# Stepwise changes to an antibody Fv designed against a protein adenylyltransferase

Target, a protein adenylyltransferase (possibly one domain of it): MYVIETLRRHGKEIRERFSVRRMGVFGSYARGDQREGSDVDILVEFDKPTFDNFMDLSIYLKDLLGKEVDLVTPNSLSPYIRPMVEKEVVWCG

Starting Fv, numbered sequentially along each chain (H: heavy, L: light, target residues unprefixed): VH: QVQLVQSGAEVKKPGASVKVSCKASGYIPTSARIHWVRQAPGQGLEWMGRISLLLGFTKYAPRLQDRVTMTRDTSTSTVYMELSSLRSEDTAVYYCARRDDKGNMYWGQGTTVTVSS VL: DVVMTQSPLSLPVTLGQPASISCKSSQSLLNSDGYTYLNWFQQRPGQSPRRLIYEASKRSSGVPDRFSGSGSGTDFTLKISRVEAEDVGVYYCMQATQGSWTFGQGTRLEIK

Here is the predicted structure of the unmutated complex.
Amino acid sequence: MYVIETLRRHGKEIRERFSVRRMGVFGSYARGDQREGSDVDILVEFDKPTFDNFMDLSIYLKDLLGKEVDLVTPNSLSPYIRPMVEKEVVWCG
Amino acid sequence: QVQLVQSGAEVKKPGASVKVSCKASGYIPTSARIHWVRQAPGQGLEWMGRISLLLGFTKYAPRLQDRVTMTRDTSTSTVYMELSSLRSEDTAVYYCARRDDKGNMYWGQGTTVTVSS
Amino acid sequence: DVVMTQSPLSLPVTLGQPASISCKSSQSLLNSDGYTYLNWFQQRPGQSPRRLIYEASKRSSGVPDRFSGSGSGTDFTLKISRVEAEDVGVYYCMQATQGSWTFGQGTRLEIK
């Protein structure tokens, strides 16, 4: 709840600063079982997928959430893993 | 129903490398993370790092980051911890561990690595 | 790096009496999400560790209610209301903030 709501509140800034088309949470934070300080798993689609946008977004999200973030794009996911992630992702507007 | 089964004991000489495996069975959530912890004889627990089983993301303890490598094989639900440039101080029991979705932690049975000249 | 400090390091206790173990962290373990990522583990002789407490005060499944955790910020306590023979072992606090783990030095509990 906290993570997803925080990302939604900052959605405009994220889209404009980092050229994000859409972004969602998957893994333990999407399932609600994020105990033990689990890293946040984030799926991002960029309009401009540059190294700088990826790295700068990663740093921004770590600071915003106070947690480690595992940031992935759909193309970085194997064909086996992509459907599993897409099935559980909760998009943050 | 999650079980973590580790590879068997190893005896190594200083300067060698060791690779310990940890096989997870039962239901594994998409981004489950496997942690590695070691314990030297008579000593406390030392976190070495963790790896995301399905995604492969790693984080290592700063003291070990130059010598430790963690990898995984998603087809067998197995993670590996490799420690290089072994010293006698690396003699320890090596554990893998993870949390299930009910908040319980599961630990592997431990793998004894002995480094002797 | 977060440093975790336990006291005492050795704790002889009479059977049936209470026991208390302190854990202090070098920085607050309260995360921005409102959770405190402090754990307590028990390691019996010759066994893998077992988690007793998570989120500072919540008992893991199957842990007897004689074990309780308390504290916030940087100061935490594990209490055993009545020590039983099976409680012999080493107890560790552990922080899990920001995806890495740090253990205390351990407290060896013995029946005297």

All structures and effects below come from computational predictions of the binding interface, and none is measured.

## Step 1: L:Y54K and L:Q98M

Framework residue L:Y54 has no consistent target contact, and L:Q98 in CDR-L3 only grazes K62, G66 and E68. The variant's predicted affinity is higher than that of the start, so it becomes the parent sequence.

L:M98 rests against G66 and K67, and H:S31 gains a hydrogen bond to R31. The added contacts may outweigh placing L:K54 near the similarly charged R35, but neither change is tested alone.

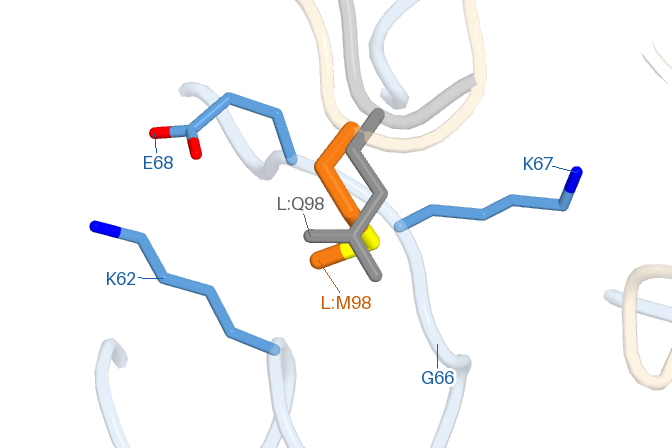
L:Q98M, with the old side chain gray, the new one orange, and target residues K62, G66, K67 and E68 blue. These views use one predicted model apiece and draw its polar contacts as dashes; the text follows the consensus of the predictions, so the two can differ.

## Step 2: H:T30D and H:G103Y

H:T30 in CDR-H1 touches M84 and hydrogen-bonds to E88, while H:G103 in CDR-H3 brushes R35. If both changes are introduced, the predicted verdict for binding is impairment.

H:Y103 finds no lasting partner, and H:D30 puts a negative charge beside E88. Trading a hydrogen bond for repulsion plausibly contributes.

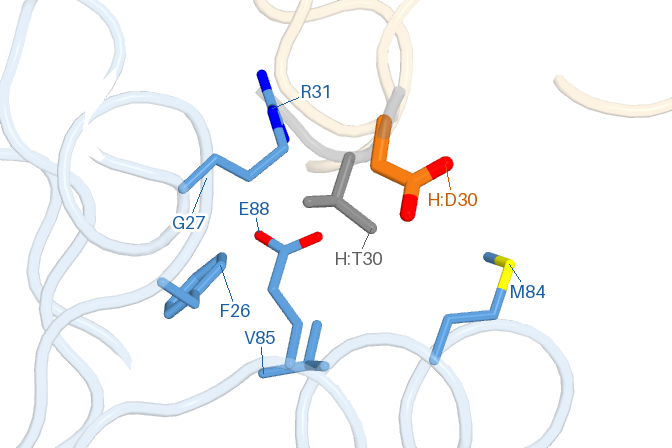
H:T30D beside target residues F26, M84 and E88.

## Step 3: L:S32L and L:G99L

L:S32 in CDR-L1 hydrogen-bonds to Y2 and the L65 backbone. L:G99 in CDR-L3 lightly touches G37, D39 and E68. If both became leucine, modelled binding would probably be severely compromised.

The Fv cannot be placed reliably on the target. Lost hydrogen bonds or crowding at the former glycine could be responsible.

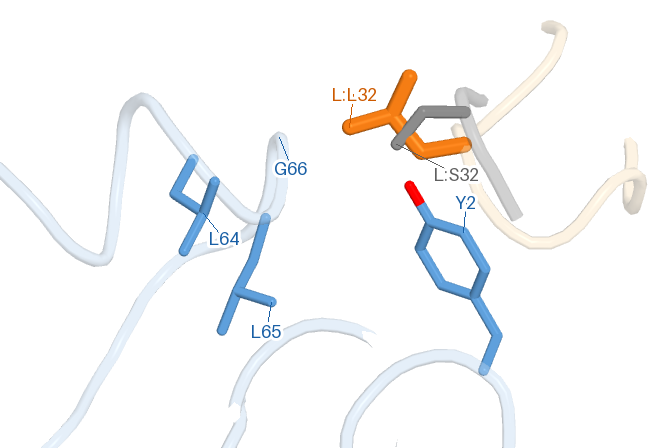
L:S32L laid onto the parent's pose, near target residues Y2 and L65.

## Step 4: H:R33Q and L:S32G

H:R33 in CDR-H1 forms salt bridges with D39, D41 and D70, and L:S32 bonds to Y2 and L65. Seemingly, this variant's affinity is far lower than the parent's, as computed.

No dependable binding geometry emerges. Glutamine removes a charge facing the aspartate cluster and glycine removes a hydroxyl, so either may matter.

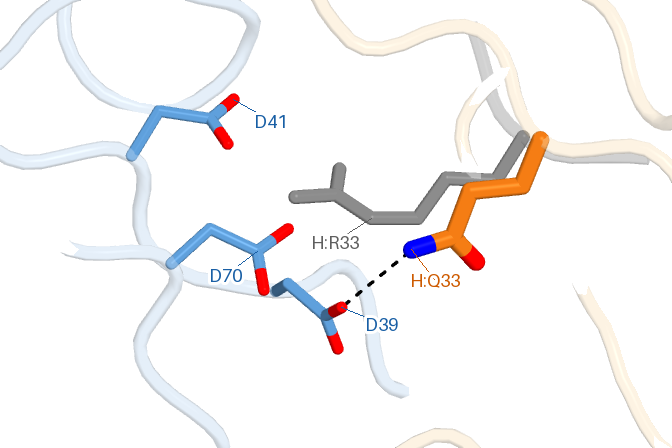
H:R33Q with target residues D39, D41 and D70.

## Step 5: H:K59H and H:R99N

H:K59 in CDR-H2 pairs with E68. H:R99 in CDR-H3 holds E36 through a salt bridge and a backbone hydrogen bond. With these changes, the computed verdict for binding is severe impairment.

The arrangement of the complex becomes uncertain, perhaps because largely neutral side chains cannot replace cations opposite the glutamates.

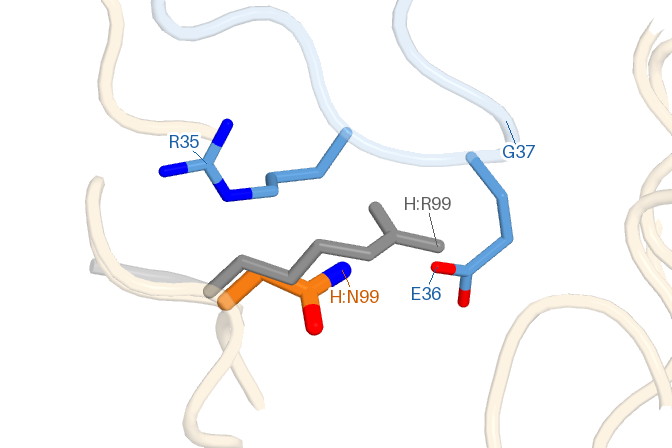
H:R99N overlaid on the parent's pose, near target residues R35, E36 and G37.

## Step 6: H:S52K

H:S52 in CDR-H2 makes no regular contact with the target. If it became lysine, predicted binding would probably be about the same, so the parent sequence stays.

H:K52 forms salt bridges with D41 and D70, while H:R33 loses its bridge to D70. The lysine may mostly redistribute charge pairing that already exists.

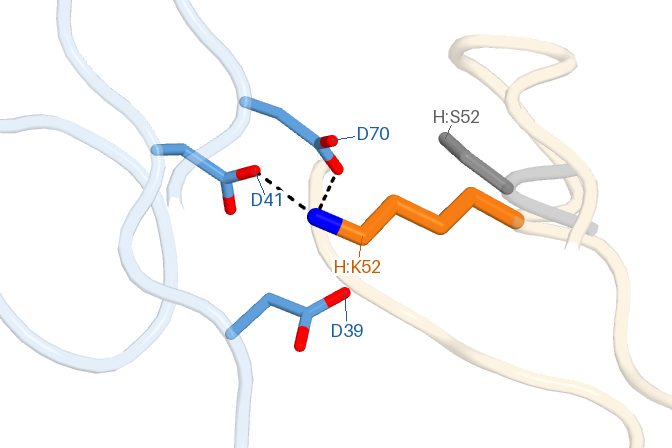
H:S52K with target residues D39, D41 and D70.

## Step 7: H:S31K and H:R99Y

H:S31 in CDR-H1 lies against G27 and hydrogen-bonds to R31 and the S28 backbone, while H:R99 holds E36. The variant's predicted affinity falls far below the parent's.

Its placement is too uncertain to assign contacts. Lysine could repel R31, and tyrosine cannot form the salt bridge to E36.

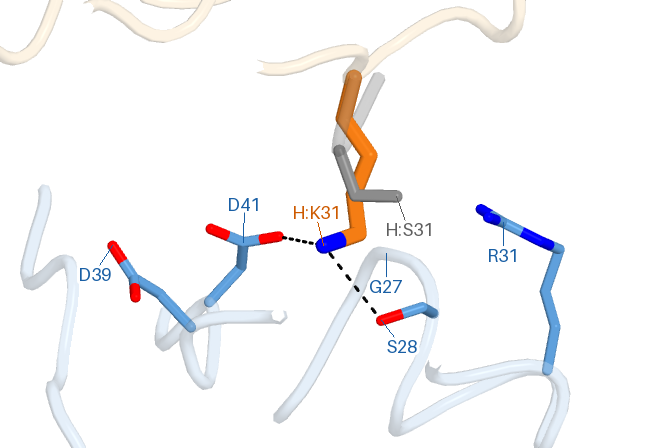
H:S31K near target residues G27, S28 and R31.

## Step 8: L:D33W

L:D33 in CDR-L1 sits against Y2 and K67 and forms a salt bridge with the latter. If tryptophan is introduced, the expected result for binding is a large impairment.

No trustworthy complex results. This single change suggests that the site needs the negative charge, cannot fit a bulky ring, or both.

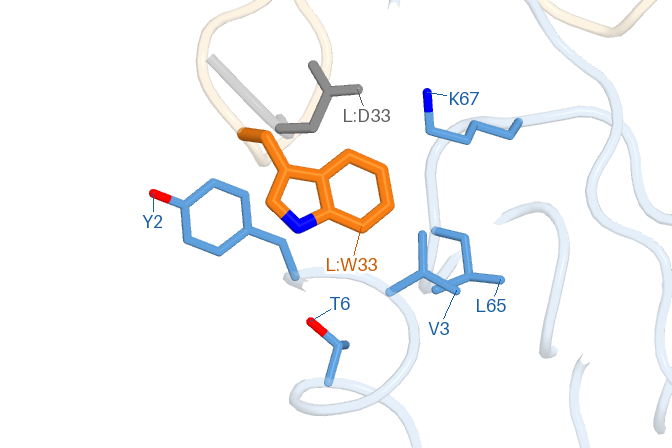
L:D33W among target residues Y2, L65 and K67.

## Step 9: L:Y37K

L:Y37 in CDR-L1 leans on E36 and hydrogen-bonds to K67. If it were replaced by lysine, modelled binding would probably be compromised.

L:K37 still touches E36 but forms no salt bridge. Nearby, L:N31 loses its bond to the G66 backbone and L:S32 switches from Y2 to K67. A flexible, charged side chain may support this loop less well than the ring.

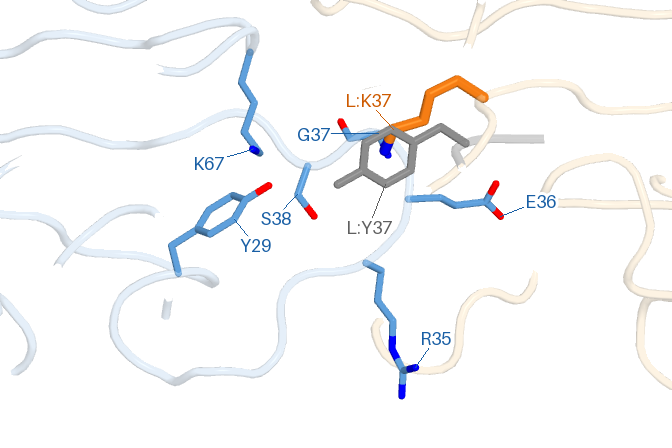
L:Y37K near target residues E36, G37 and K67.

## Step 10: L:Y37A and L:G99F

L:Y37 contacts E36 and K67, and L:G99 skims G37, D39 and E68. Compared with the parent sequence, the variant appears to have much lower computed affinity.

The prediction does not settle on a binding mode. Alanine may leave a gap, while phenylalanine may not fit where glycine does.

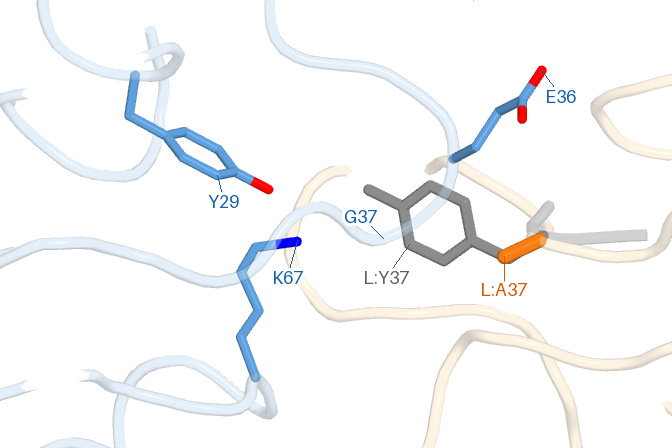
L:Y37A with target residues Y29, E36, G37 and K67.

## Step 11: H:R99W and H:G103L

In CDR-H3, H:R99 pairs with E36 and H:G103 just reaches R35. If both changes are introduced, the predicted verdict is a major loss of binding.

The Fv has no well-defined position on the target. Bulky hydrophobic groups probably suit this charged loop poorly, though their separate effects are unknown.

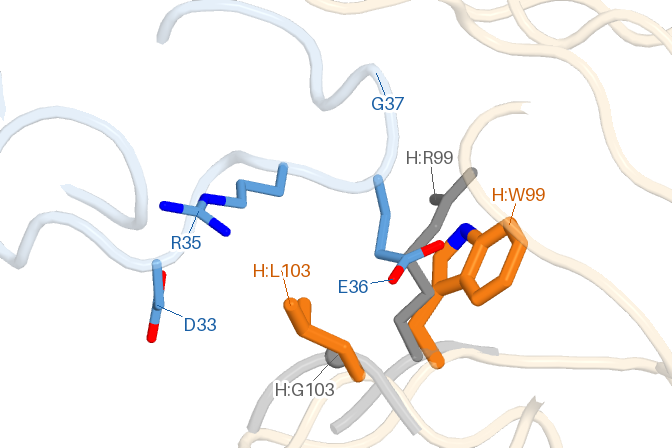
H:R99W and H:G103L beside target residues D33, R35 and E36.

## Step 12: H:S31F and H:R50Y

H:S31 contacts G27, S28 and R31, while H:R50 in CDR-H2 forms salt bridges with D39 and D70. If both became aromatic, binding would be expected to suffer greatly.

The modelled complex is unreliable. Possible causes are the loss of serine's hydrogen bonds and the removal of a cation from the aspartate cluster.

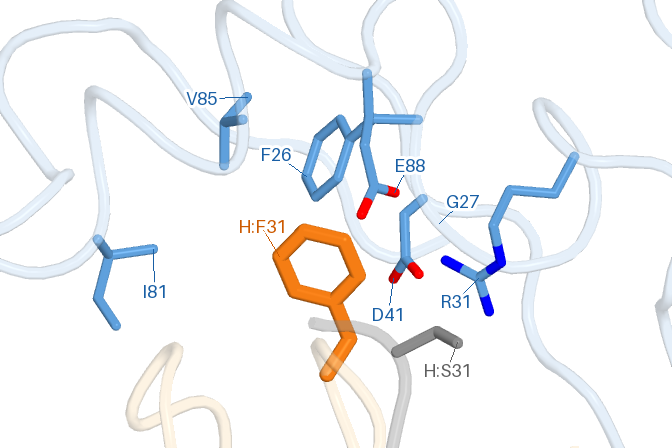
H:S31F among target residues F26, G27, R31 and D41.

## Step 13: H:P29Q and L:G99R

H:P29 in CDR-H1 has marginal contact with R31, as L:G99 does with G37, D39 and E68. The variant's modelled affinity is far lower than the parent's.

There is no credible pose, so contacts cannot explain the result. Proline and glycine both influence backbone shape, and either replacement might distort a loop.

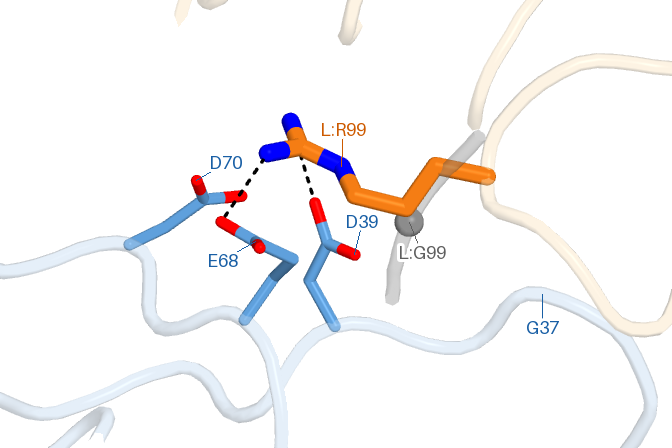
L:G99R near target residues G37, D39, E68 and D70.

## Step 14: H:S31D and L:S32N

H:S31 touches G27 and hydrogen-bonds to S28 and R31, while L:S32 bonds to Y2 and L65. If these changes are introduced, the computed verdict for binding is improvement, and both enter the parent sequence.

H:D31 keeps the G27 contact and S28 backbone bond and forms a salt bridge with R31, which may outweigh its closeness to the acidic D41. L:N32 rests on L65, and L:N31 gains a hydrogen bond to K67. Either change could account for the gain.

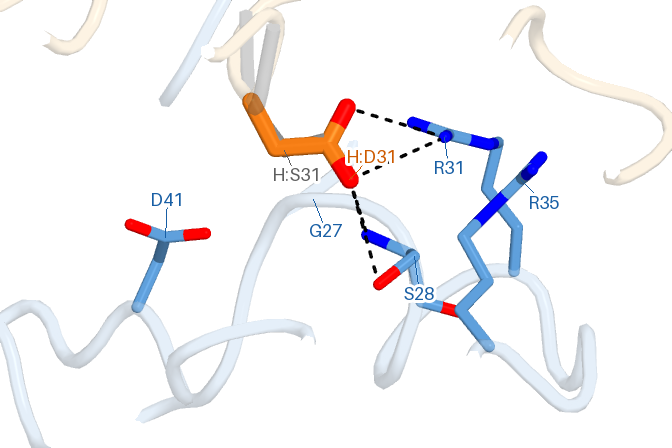
H:S31D with target residues G27, S28, R31 and D41.

## Step 15: H:T30V and H:S52K

H:T30 now lies against F26, M84 and E88 and hydrogen-bonds to E88. H:S52 still lacks a stable partner. If both changes were made, predicted binding would probably improve, so the pair is carried forward.

H:V30 gives up E88 but keeps F26 and M84, nonpolar neighbours that suit valine. H:K52 again bridges to D41 and D70, and H:R33 again loses D70. The lysine's neutral result in step 6 points toward valine or the combination, although the parent has since changed.

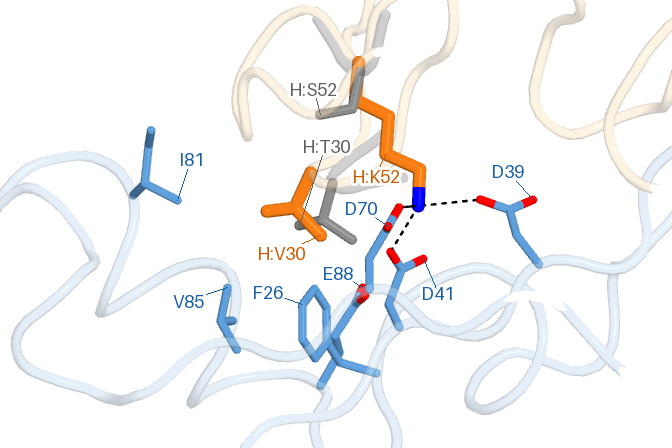
H:T30V and H:S52K with target residues F26, D41, D70 and E88.

## Step 16: H:D31E and H:D101K

H:D31 engages G27, the S28 backbone and R31, while H:D101 in CDR-H3 grazes D33 and R35. Seemingly, predicted affinity is lower than that of the parent sequence.

H:E31 keeps those partners, but its charge now lies near D33 and E88 instead of D41. H:K101 makes no persistent contact. Glutamate's extra reach may add repulsion, though the lysine could also contribute.

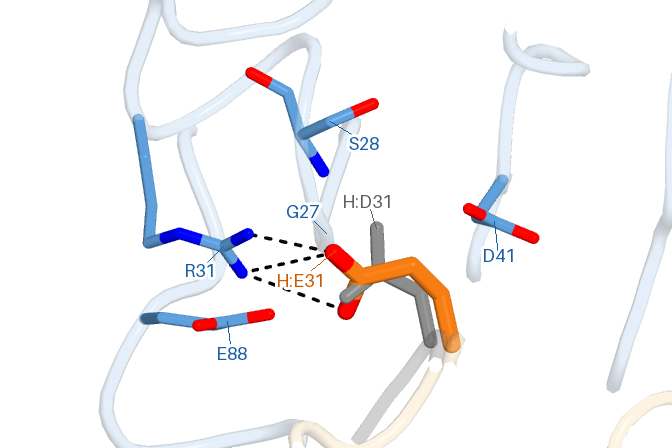
H:D31E near target residues S28, R31, D41 and E88.

## Step 17: L:Y37L

L:Y37 now lies along R35, E36 and G37. If leucine is introduced, the predicted verdict for binding is improvement, and the variant becomes the parent sequence.

L:L37 stays against E36 and G37. L:Y35 and L:E55 gain contact with R35, and L:D33 with Y29. Given the result for lysine, a compact nonpolar side chain may be what lets these neighbours settle closer.

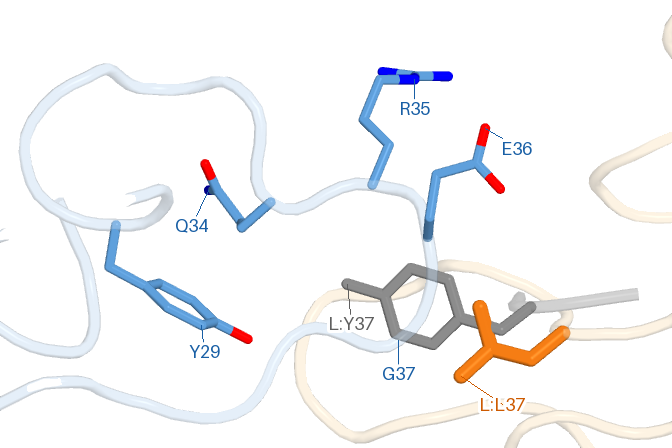
L:Y37L beside target residues Y29, R35, E36 and G37.

## Step 18: H:D31T

H:D31 touches G27, bonds to the S28 backbone and pairs with R31. If it became threonine, modelled binding would probably be greatly compromised, so aspartate stays.

H:T31 contacts F26 and D41 instead. The hydrophobic contacts also shift: H:V30 and H:L55 lose F26, and H:L54 leaves M84 for F26 and L77. Aspartate's polar bonds likely keep this region aligned.

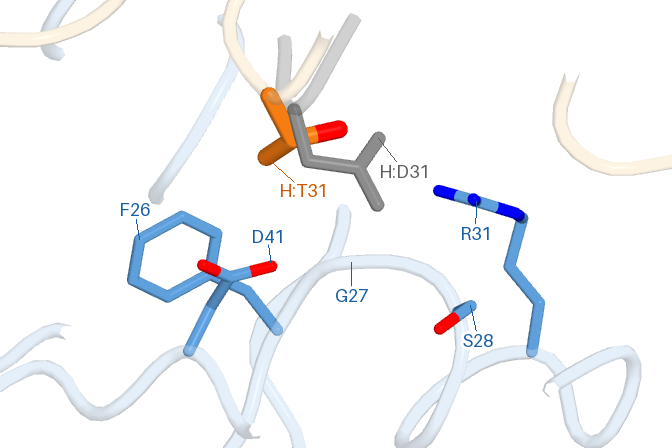
H:D31T with target residues F26, S28, R31 and D41.

## The resulting design and what the target wants

The best design is the step 17 variant, carrying H:T30V, H:S31D, H:S52K, L:S32N, L:Y37L, L:Y54K and L:Q98M. Its interface is modelled with confidence, and its predicted binding is far better than that of the start.

Final sequence: VH: QVQLVQSGAEVKKPGASVKVSCKASGYIPVDARIHWVRQAPGQGLEWMGRIKLLLGFTKYAPRLQDRVTMTRDTSTSTVYMELSSLRSEDTAVYYCARRDDKGNMYWGQGTTVTVSS VL: DVVMTQSPLSLPVTLGQPASISCKSSQSLLNNDGYTLLNWFQQRPGQSPRRLIKEASKRSSGVPDRFSGSGSGTDFTLKISRVEAEDVGVYYCMQATMGSWTFGQGTRLEIK

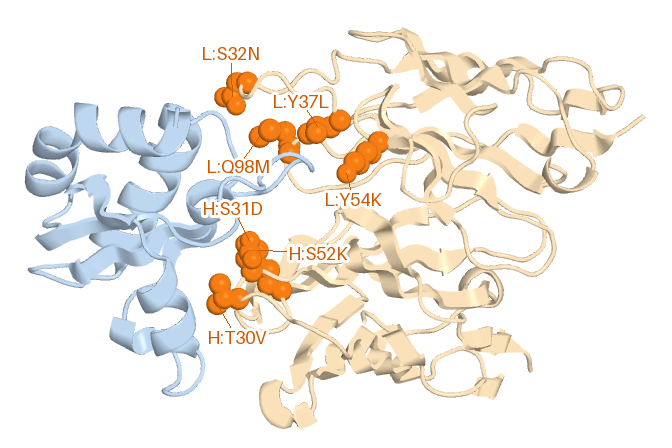
The whole final complex, with the target pale blue, the binder pale orange and side chains that differ from the start as orange spheres.

The predictions favor positive side chains opposite the target's acids: H:R50 and H:K52 at the D39, D41 and D70 cluster, H:K59 at E68, and L:R51, L:K54 and H:R99 around E36. They also favor short acids opposite its bases, with H:D31 at R31 and L:D33 at K67, both supported by single changes.

Nonpolar residues supply the packing. H:V30, H:L54, H:L55 and H:F57 cover the surface formed by F26, V72, I81 and M84, and leucine is preferred to tyrosine or lysine at L:37, against E36 and G37.

The predictions argue against threonine at H:31 and tryptophan at L:33. With less certainty, because the changes come in pairs, they also disfavor an acid at H:30, larger residues at L:G99 or H:G103, and removing the charge of H:R33, H:R50, H:K59 or H:R99.